# Substitutions in a minibinder against PurS

The target is the phosphoribosylformylglycinamidine synthase subunit PurS from Alicyclobacillus.

Target sequence: MKTFDVEVRVWLKPSVFDPQGHAVEQALHTLGFDGAQNVRIGKYMHLTVTGDTEEEARKSVEQMCERVLSNPVMETYAYELKETVV

Starting binder sequence: SDPNYFLVYRYRSLRDYARLLLGWGKQEAAKGPGGRARVREELERLLDLFRAFKRIIARRYAAMSPNTRANIAAVDRQFEDIFRQFRALIQ

Here is the predicted structure of the unmutated complex.
């Protein structure tokens, strides 16, 4: 049984309008950062998982991302997984 | 446990996006007819996403547990309110 550190990033698909990104972009323009364009906001998560192999851990993380951590209808995810040395 | 329960999490995620879009829509619609037109466009895109998701739910509904169905119904009611507010913005 091994432990893995996982970083997950979730963001809206490019075709989906990002109201939070829009609000941040407007705030930046108000403060004089007019060159800031196409601001997009996503979620960044850290977690640990266990598995007998890296392959098992990756499959588990992918299921977590697809079922809970993201919504595939409107979001994309990426993750990085690294074995934890204790 | 119900293997279809993950659809509740996805439905809530879509609802959270719809709430953020509604917040933007209130500000955008206040800008005048051009803003209302942009809100109308985004509402139509949200409705496309919503209808696609509801088809997935409909295909799985008979196999859902009573608890899963109850949670779906709760989100249905939240969307009814969200869409009512959207439509009021673009009148």
């Amino acid at each position: 049984m091994k432990t893995f550190d996982v970083e997950v990033r979730v963001w809206l698909k490019p075709s989906v309008f990002d109201p939070q990104g829009h609000a941040v972009e407007q705030a930046l323009h108000t403060l004089g950062f007019d060159g800031a364009q196409n601001v997009r906001i996503g979620k960044y998560m850290h977690l640990t998982v266990t598995g007998d192999t890296e392959e098992e851990a990756r499959k588990s993380v992918e299921q977590m991302c697809e079922r809970v951590l993201s919504n595939p209808v409107m979001e994309t995810y990426a993750y990085e997984l690294k074995e934890t040395v204790v | 446990s119900d293997p279809n329960y993950f659809l509740v999490y996805r439905y809530r995620s879509l609802r959270d996006y719809a709430r953020l879009l509604l917040g933007w829509g209130k500000q955008e619609a206040a800008k005048g007819p051009g803003g209302r037109a942009r809100v109308r466009e985004e509402l139509e895109r949200l409705l496309d996403l919503f209808r696609a998701f509801k088809r997935i739910i409909a295909r799985r509904y008979a196999a859902m547990s009573p608890n899963t169905r109850a949670n779906i119904a709760a989100v249905d009611r939240q969307f009814e309110d969200i869409f009512r507010q959207f439509r009021a913005l673009i009148q």

All structures and outcomes here come from comparing computed models, and none has been measured.

## The binder's two helices against target F17, P19, V68 and N71

Binder K31, on helix 1, has no steady contact with the target, while E42, on helix 2, rests against target F17. Would K31R+E42L hurt the binder's grip?

Yes, it is predicted to weaken binding, so the starting design remains the baseline. R31 finds no steady partner either and L42 still meets target F17, but binder Y17 loses target P19. That loss may contribute, though the two substitutions cannot be judged separately.

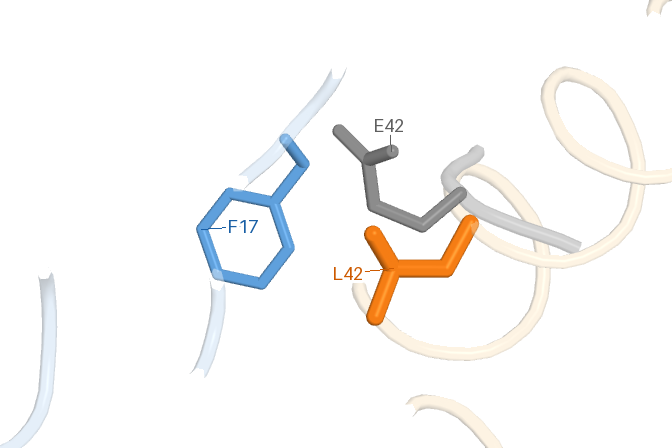
E42L beside target F17, with the old side chain in gray, the new one in orange and the target in blue. In every panel, a dashed line is a polar contact in that particular model; some don't hold up in repeat predictions, and the text doesn't count them.

Binder S13 lies against target N71, and binder F53 only grazes target V73. Before S13I+F53W goes on an order sheet, is it expected to hurt binding?

No, it is essentially neutral, and the baseline stays. I13 touches target S70 and N71, W53 also reaches N71, and binder L14 picks up target M74. Extra contacts alone do not guarantee a better design.

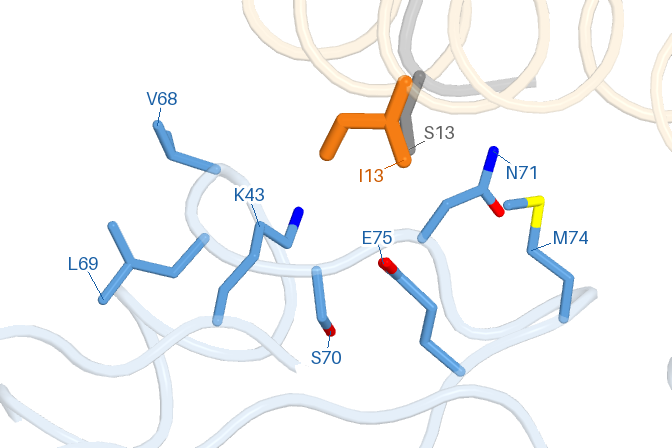
S13I amid target residues including S70, N71 and M74.

Suppose E42M replaced the binder glutamate that leans on target F17. Would this become a poorer binder?

No, it is modelled as about as good as before, and the substitution is not kept. M42 holds the same contact, while binder S13 loses target N71. Methionine generally suits an aromatic neighbor, but a more hydrophobic side chain brings no evident benefit here.

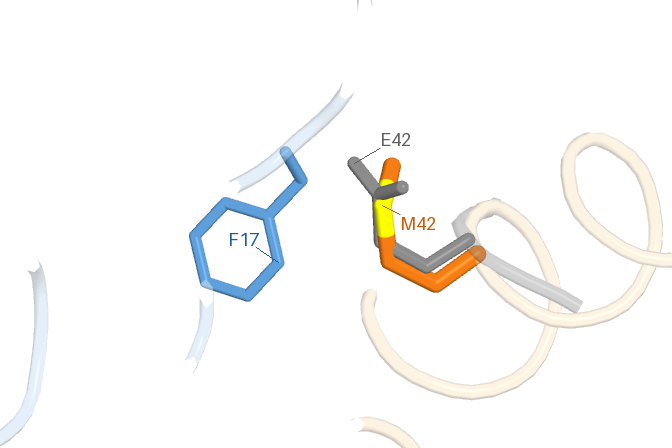
E42M next to target F17.

Binder Y17 sits among target L12, V16, P19 and M74 and hydrogen-bonds to the backbone of target F17. Binder L20 touches target P19 and Q20. Judge Y17L+L20Y: does binding drop?

Yes, predicted binding drops sharply, and the baseline stands. Y20 keeps both neighbors, but L17 gives up target V16 and the hydrogen bond. Among other shifts, binder W24 loses target P19. Leucine lacks tyrosine's reach and hydroxyl, a likely cause, although the larger ring at position 20 may share the blame.

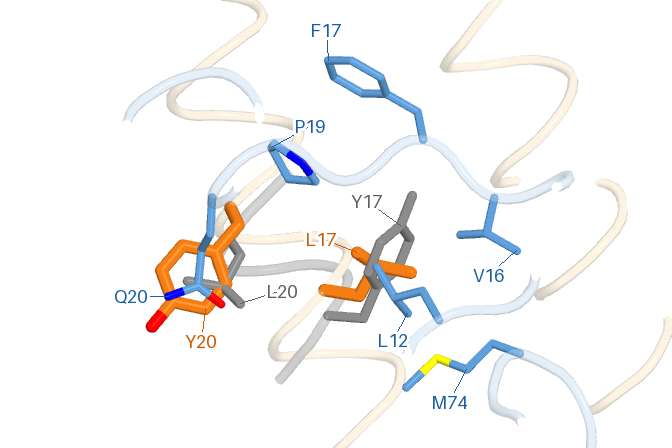
Y17L+L20Y with target L12, V16, F17, P19, Q20 and M74.

Binder Y9 rests on V68 in a target helix. Would Y9L loosen the binder's hold?

No, binding is expected to hold steady, and the baseline is unchanged. L9 still meets V68, and binder F53 settles against target V73. An aliphatic side chain seems able to serve this valine about as well as a ring does.

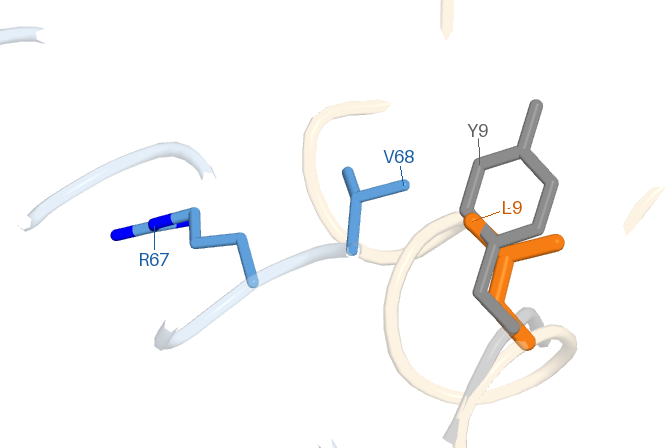
Y9L beside target R67 and V68.

Y9I+E42Q changes the binder residues that touch target V68 and F17, respectively. Should anyone ordering it expect binding to suffer?

No, it is predicted to help, and this variant becomes the baseline. Both residues keep their partners, and binder F53 gains target V73, as it does with the neutral Y9L. Branched isoleucine may fit V68 better, or uncharged glutamine may suit the F17 ring, but the contacts do not settle which matters.

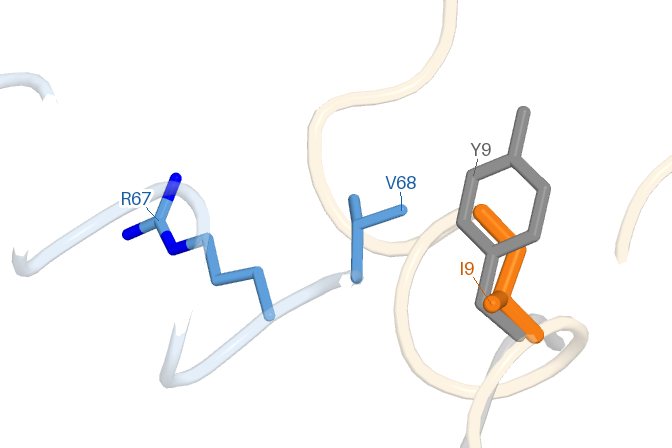
Y9I beside target R67 and V68.

## Along helix 1, from target P19 to R67

Binder S13 touches target N71, and binder L21 covers target F17 and P19. If S13T+L21E were present, would the binder be poorer?

Yes, much poorer in the prediction, so neither substitution is kept. T13 retains N71, but E21 holds only P19, and binder L49 loses target V73. Placing a carboxylate against a hydrophobic patch is the likelier problem, though it is not tested alone.

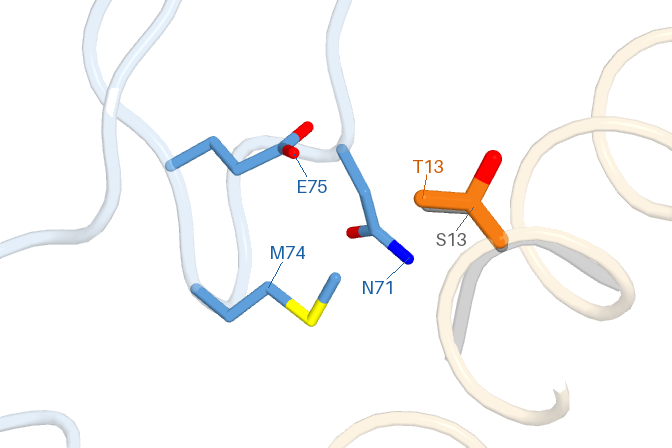
S13T near target N71, M74 and E75.

Consider L20F, at the binder leucine lying against target P19 and Q20. Does binding fall?

Yes, computed binding falls, and the baseline keeps leucine. F20 touches the same pair, while binder R10 gains target R67 and binder L14 gains target M74. These contacts do not explain the decline, but a rigid ring may fit this spot less comfortably.

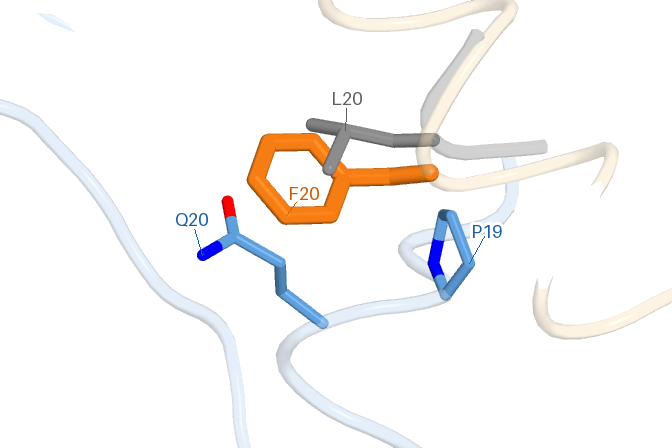
L20F against target P19 and Q20.

Binder R10 hydrogen-bonds to the backbone of target E66, touches target N71 and P72, and bonds to N71 through its own backbone. Would R10Q weaken the grip?

No, it is predicted to improve it, and R10Q joins the baseline. Q10 hydrogen-bonds to the backbones of both E66 and R67 on the target, keeps the N71 interactions and lies against R67 instead of P72. The shorter amide plausibly matches this stretch of backbone better, and it removes a positive charge near the target's arginine.

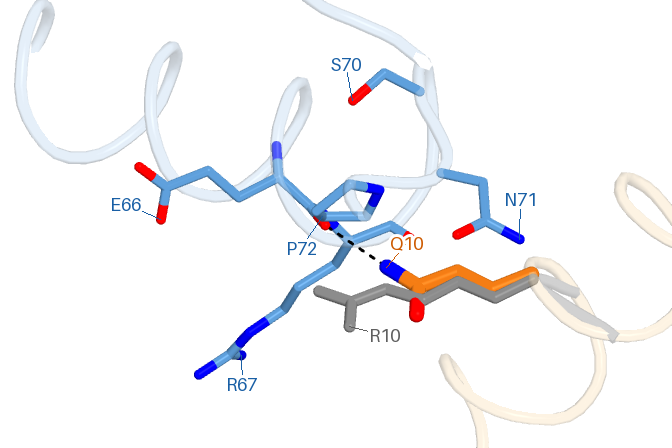
R10Q with target E66, R67, S70, N71 and P72.

Binder F6 leans on target R67, while binder L14 just brushes target N71 and M74. Before F6W+L14M is ordered, does it look harmful to binding?

No, it is computed to be essentially neutral, and it is not carried forward. W6 spreads over target R67, V68 and P72, and M14 meets target M74. Binder Q10 trades its bonds to the target backbone at E66 and R67 for bonds at V68 and N71, so gains and losses may cancel.

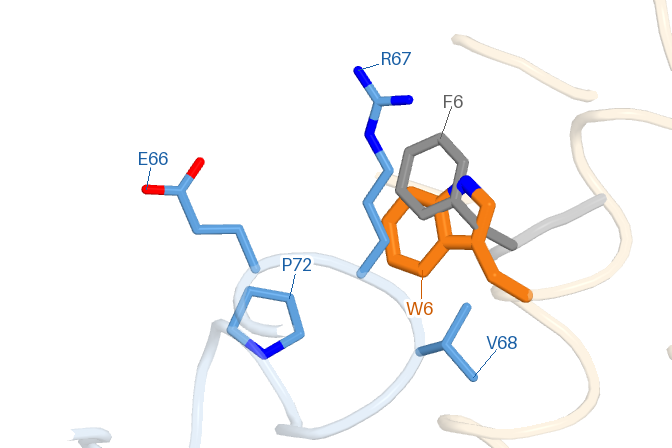
F6W with target E66, R67, V68 and P72.

## The target's surface around F17 and M74

In the current baseline, binder L20 touches target Q20, and binder W24 spans target F17, P19 and H22. Suppose L20T+W24R were present. Would this be a poorer binder?

Yes, it is modelled as a far poorer one and is set aside. T20 touches target P19 instead, and R24 keeps only F17. Among wider rearrangements, binder Y17 loses target L12 and binder Q42 loses target F17. Arginine probably cannot replace the broad tryptophan ring, though threonine may add to the cost.

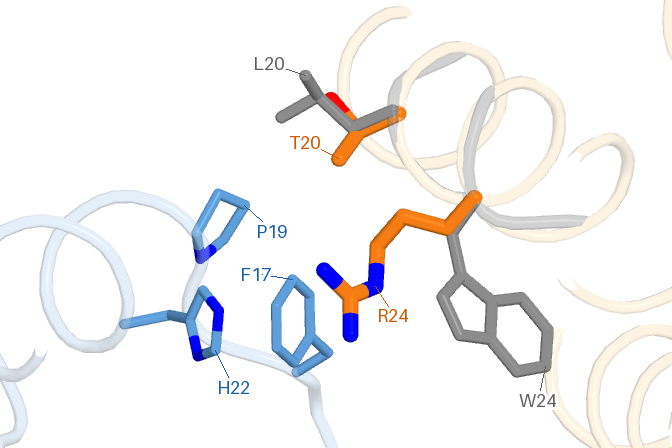
L20T+W24R near target F17, P19 and H22, with the old binder laid onto the new pose.

Now judge W24S alone, at the same binder tryptophan over target F17, P19 and H22. Does binding drop?

Yes, predicted binding drops steeply, so W24 stays. Serine scarcely reaches F17 and P19, and binder Y17 loses target L12 and P19. This variant isolates position 24 and suggests that the large ring both covers its own patch and helps keep Y17 seated.

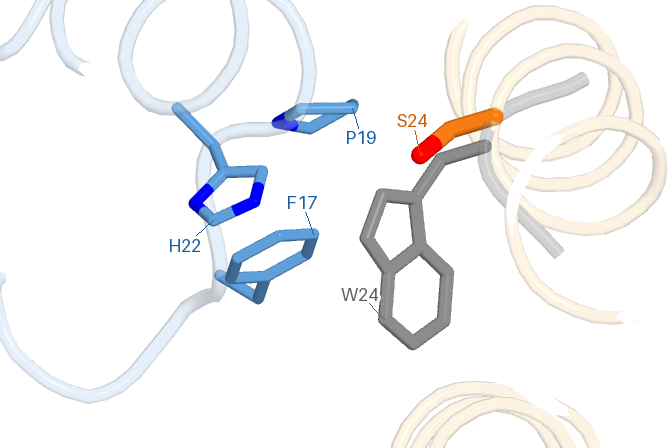
W24S facing target F17, P19 and H22.

Binder I9 touches target V68, and binder Y17 nestles among target L12, V16, P19 and M74 while bonding to the target's F17 backbone. Would I9Q+Y17I hurt the grip?

Yes, it is expected to weaken binding greatly, and the baseline stands. Q9 has no steady contact, and I17 keeps only L12 and M74, without the hydrogen bond. New contacts elsewhere, such as binder L49 with target V16, do not compensate. Both variants that remove Y17 fare very badly, which points to the tyrosine, although each carries a second substitution.

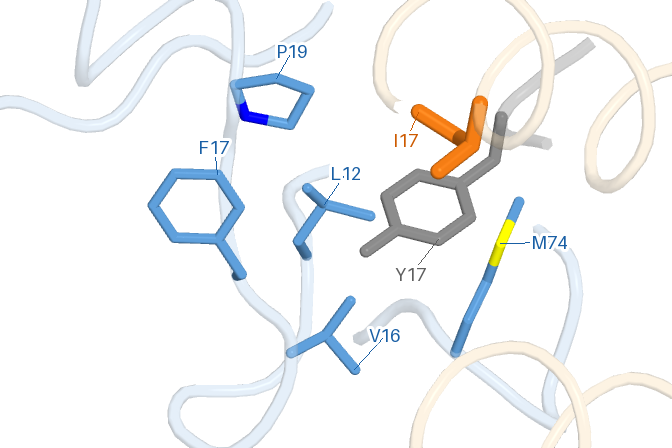
Y17I among target L12, V16, F17, P19 and M74.

Binder Q10 hydrogen-bonds with target E66, R67 and N71, while binder L14 only skims target N71 and M74. Before Q10E+L14W goes on order, does it hurt binding?

Yes, modelled binding suffers badly, and the pair is dropped. W14 reaches target N71, V73 and M74, but E10 loses the hydrogen bonds and touches only target P72. Binder F53 also loses V73. Glutamate cannot donate hydrogen bonds to backbone carbonyls as glutamine can, which may explain the result, though crowding by tryptophan is also possible.

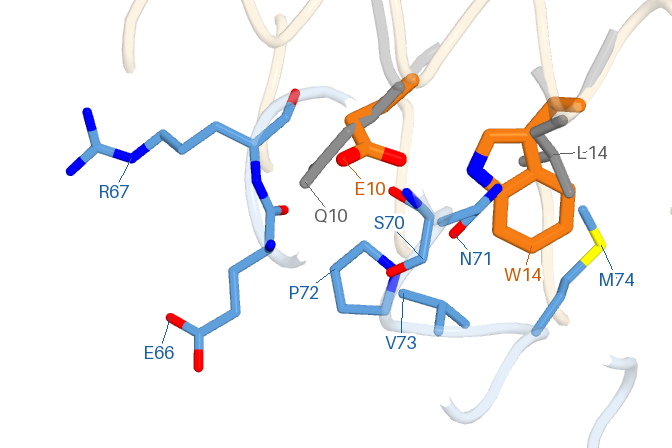
Q10E+L14W with target E66, R67 and the loop from S70 to M74.

Imagine L20Q at the binder leucine that touches the target's own Q20. Would the binder be worse for it?

No, it is predicted to be about as good, and the baseline retains leucine. The new glutamine lies against target P19 and Q20. Set beside L20F, this suggests that shape matters more here than hydrophobicity.

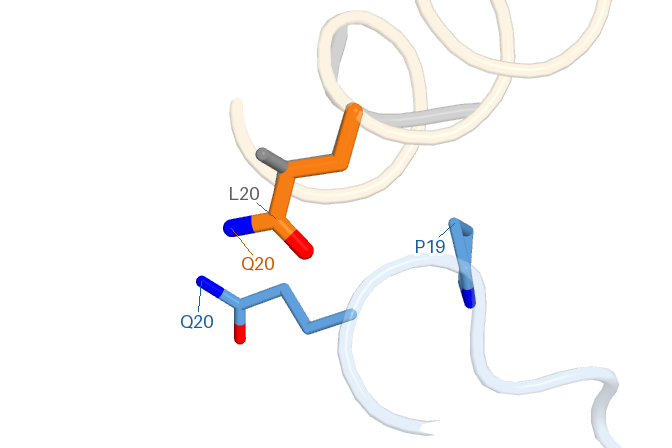
Binder L20Q against target P19 and Q20.

## The target's helix and loop from R67 to M74

Binder L49, on helix 2, rests on target V73 and M74. Take L49F: does binding decline?

Yes, it declines in the model, and leucine stays. F49 keeps both partners and adds target V16, while binder L14 gains M74. No lost contact accounts for this, so perhaps the ring is too bulky for the space.

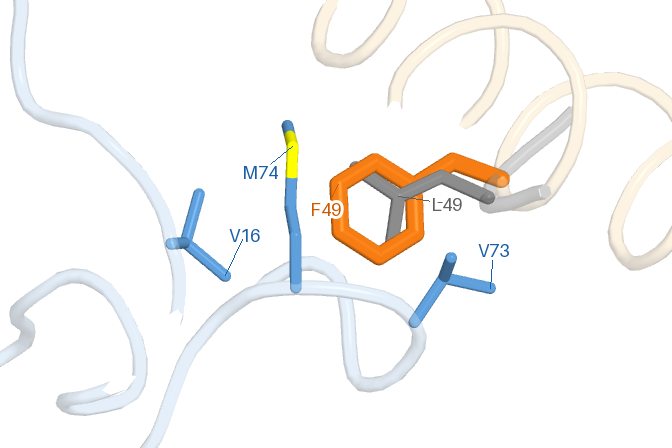
L49F with target V16, V73 and M74.

Binder F6 and I9 lie against target R67 and V68, respectively. Would F6L+I9V loosen the binder's hold?

Yes, binding is predicted to weaken, leaving the baseline as it is. L6 meets V68 instead of R67, and V9 hardly reaches V68. Binder Q10 and F53 gain contacts with target S70 and N71, respectively, but shrinking both side chains probably leaves the target helix less well covered.

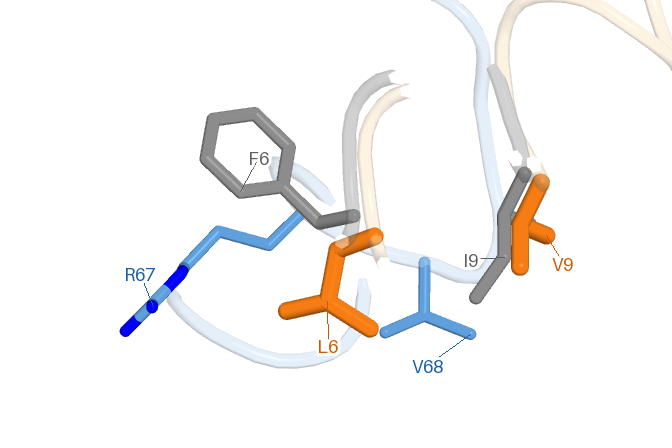
F6L+I9V beside target R67 and V68.

Binder F53 sits against target V73. Before F53Q goes on the order sheet, should it be expected to hurt binding?

No, it is computed to help, and it enters the baseline. Q53 keeps the V73 contact and adds a hydrogen bond to target N71, although binder Q10 no longer lies against target R67. Glutamine likely suits this mixed surface because its methylene groups can meet the valine while its amide pairs with the asparagine.

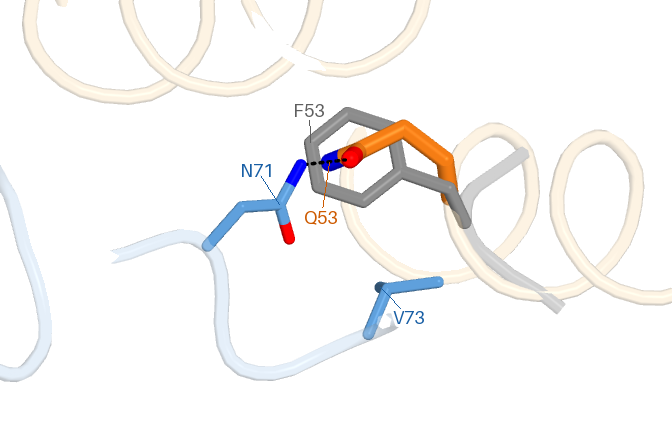
F53Q with target N71 and V73.

## The whole interface

The best design overall carries Y9I+R10Q+E42Q+F53Q. It is predicted to bind far better than the starting design, and its interface is modelled with confidence.

Final binder sequence: SDPNYFLVIQYRSLRDYARLLLGWGKQEAAKGPGGRARVREQLERLLDLFRAQKRIIARRYAAMSPNTRANIAAVDRQFEDIFRQFRALIQ

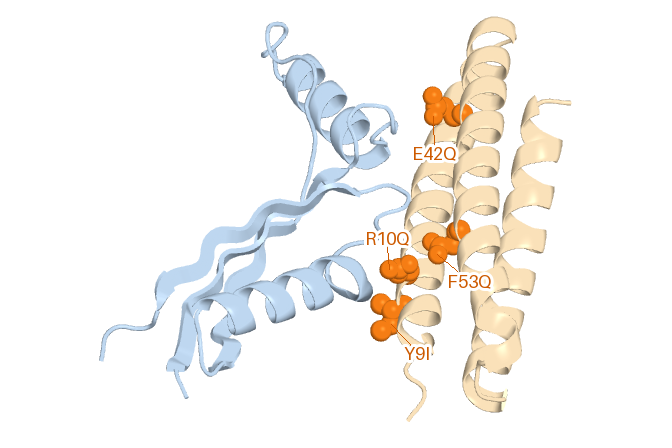
The whole final complex, with the target in pale blue, the binder in pale orange and the side chains that differ from the start as orange spheres.

What does PurS want from a binder? Around target F17 and P19, the predictions favor aromatic and hydrophobic side chains on binder helix 1: tryptophan at 24, leucine at 21, and tyrosine at 17, which combines packing with a hydrogen bond to the target backbone. The evidence is most direct for W24, since the other two are changed only in pairs. Binder position 20 accepts leucine or glutamine.

Along target E66 to M74, the predictions favor neutral amides backed by well-sized nonpolar residues. Glutamine at binder position 10 bonds to the target backbone, and glutamine at 53 bonds to target N71. Binder F6 and I9 cover target R67 and V68, and binder L49 covers target V73 and M74. Isoleucine at 9 and glutamine at 42 are favored as a pair.

The predictions argue against shrinking binder W24, shrinking positions 6 and 9 together, or putting phenylalanine at 20 or 49. With less certainty about the cause, they also disfavor replacing Y17 and placing glutamate at 10 or 21 or arginine at 24. Larger side chains often add contacts without improving predicted binding, so fit and matched hydrogen bonds appear to be better guides than bulk.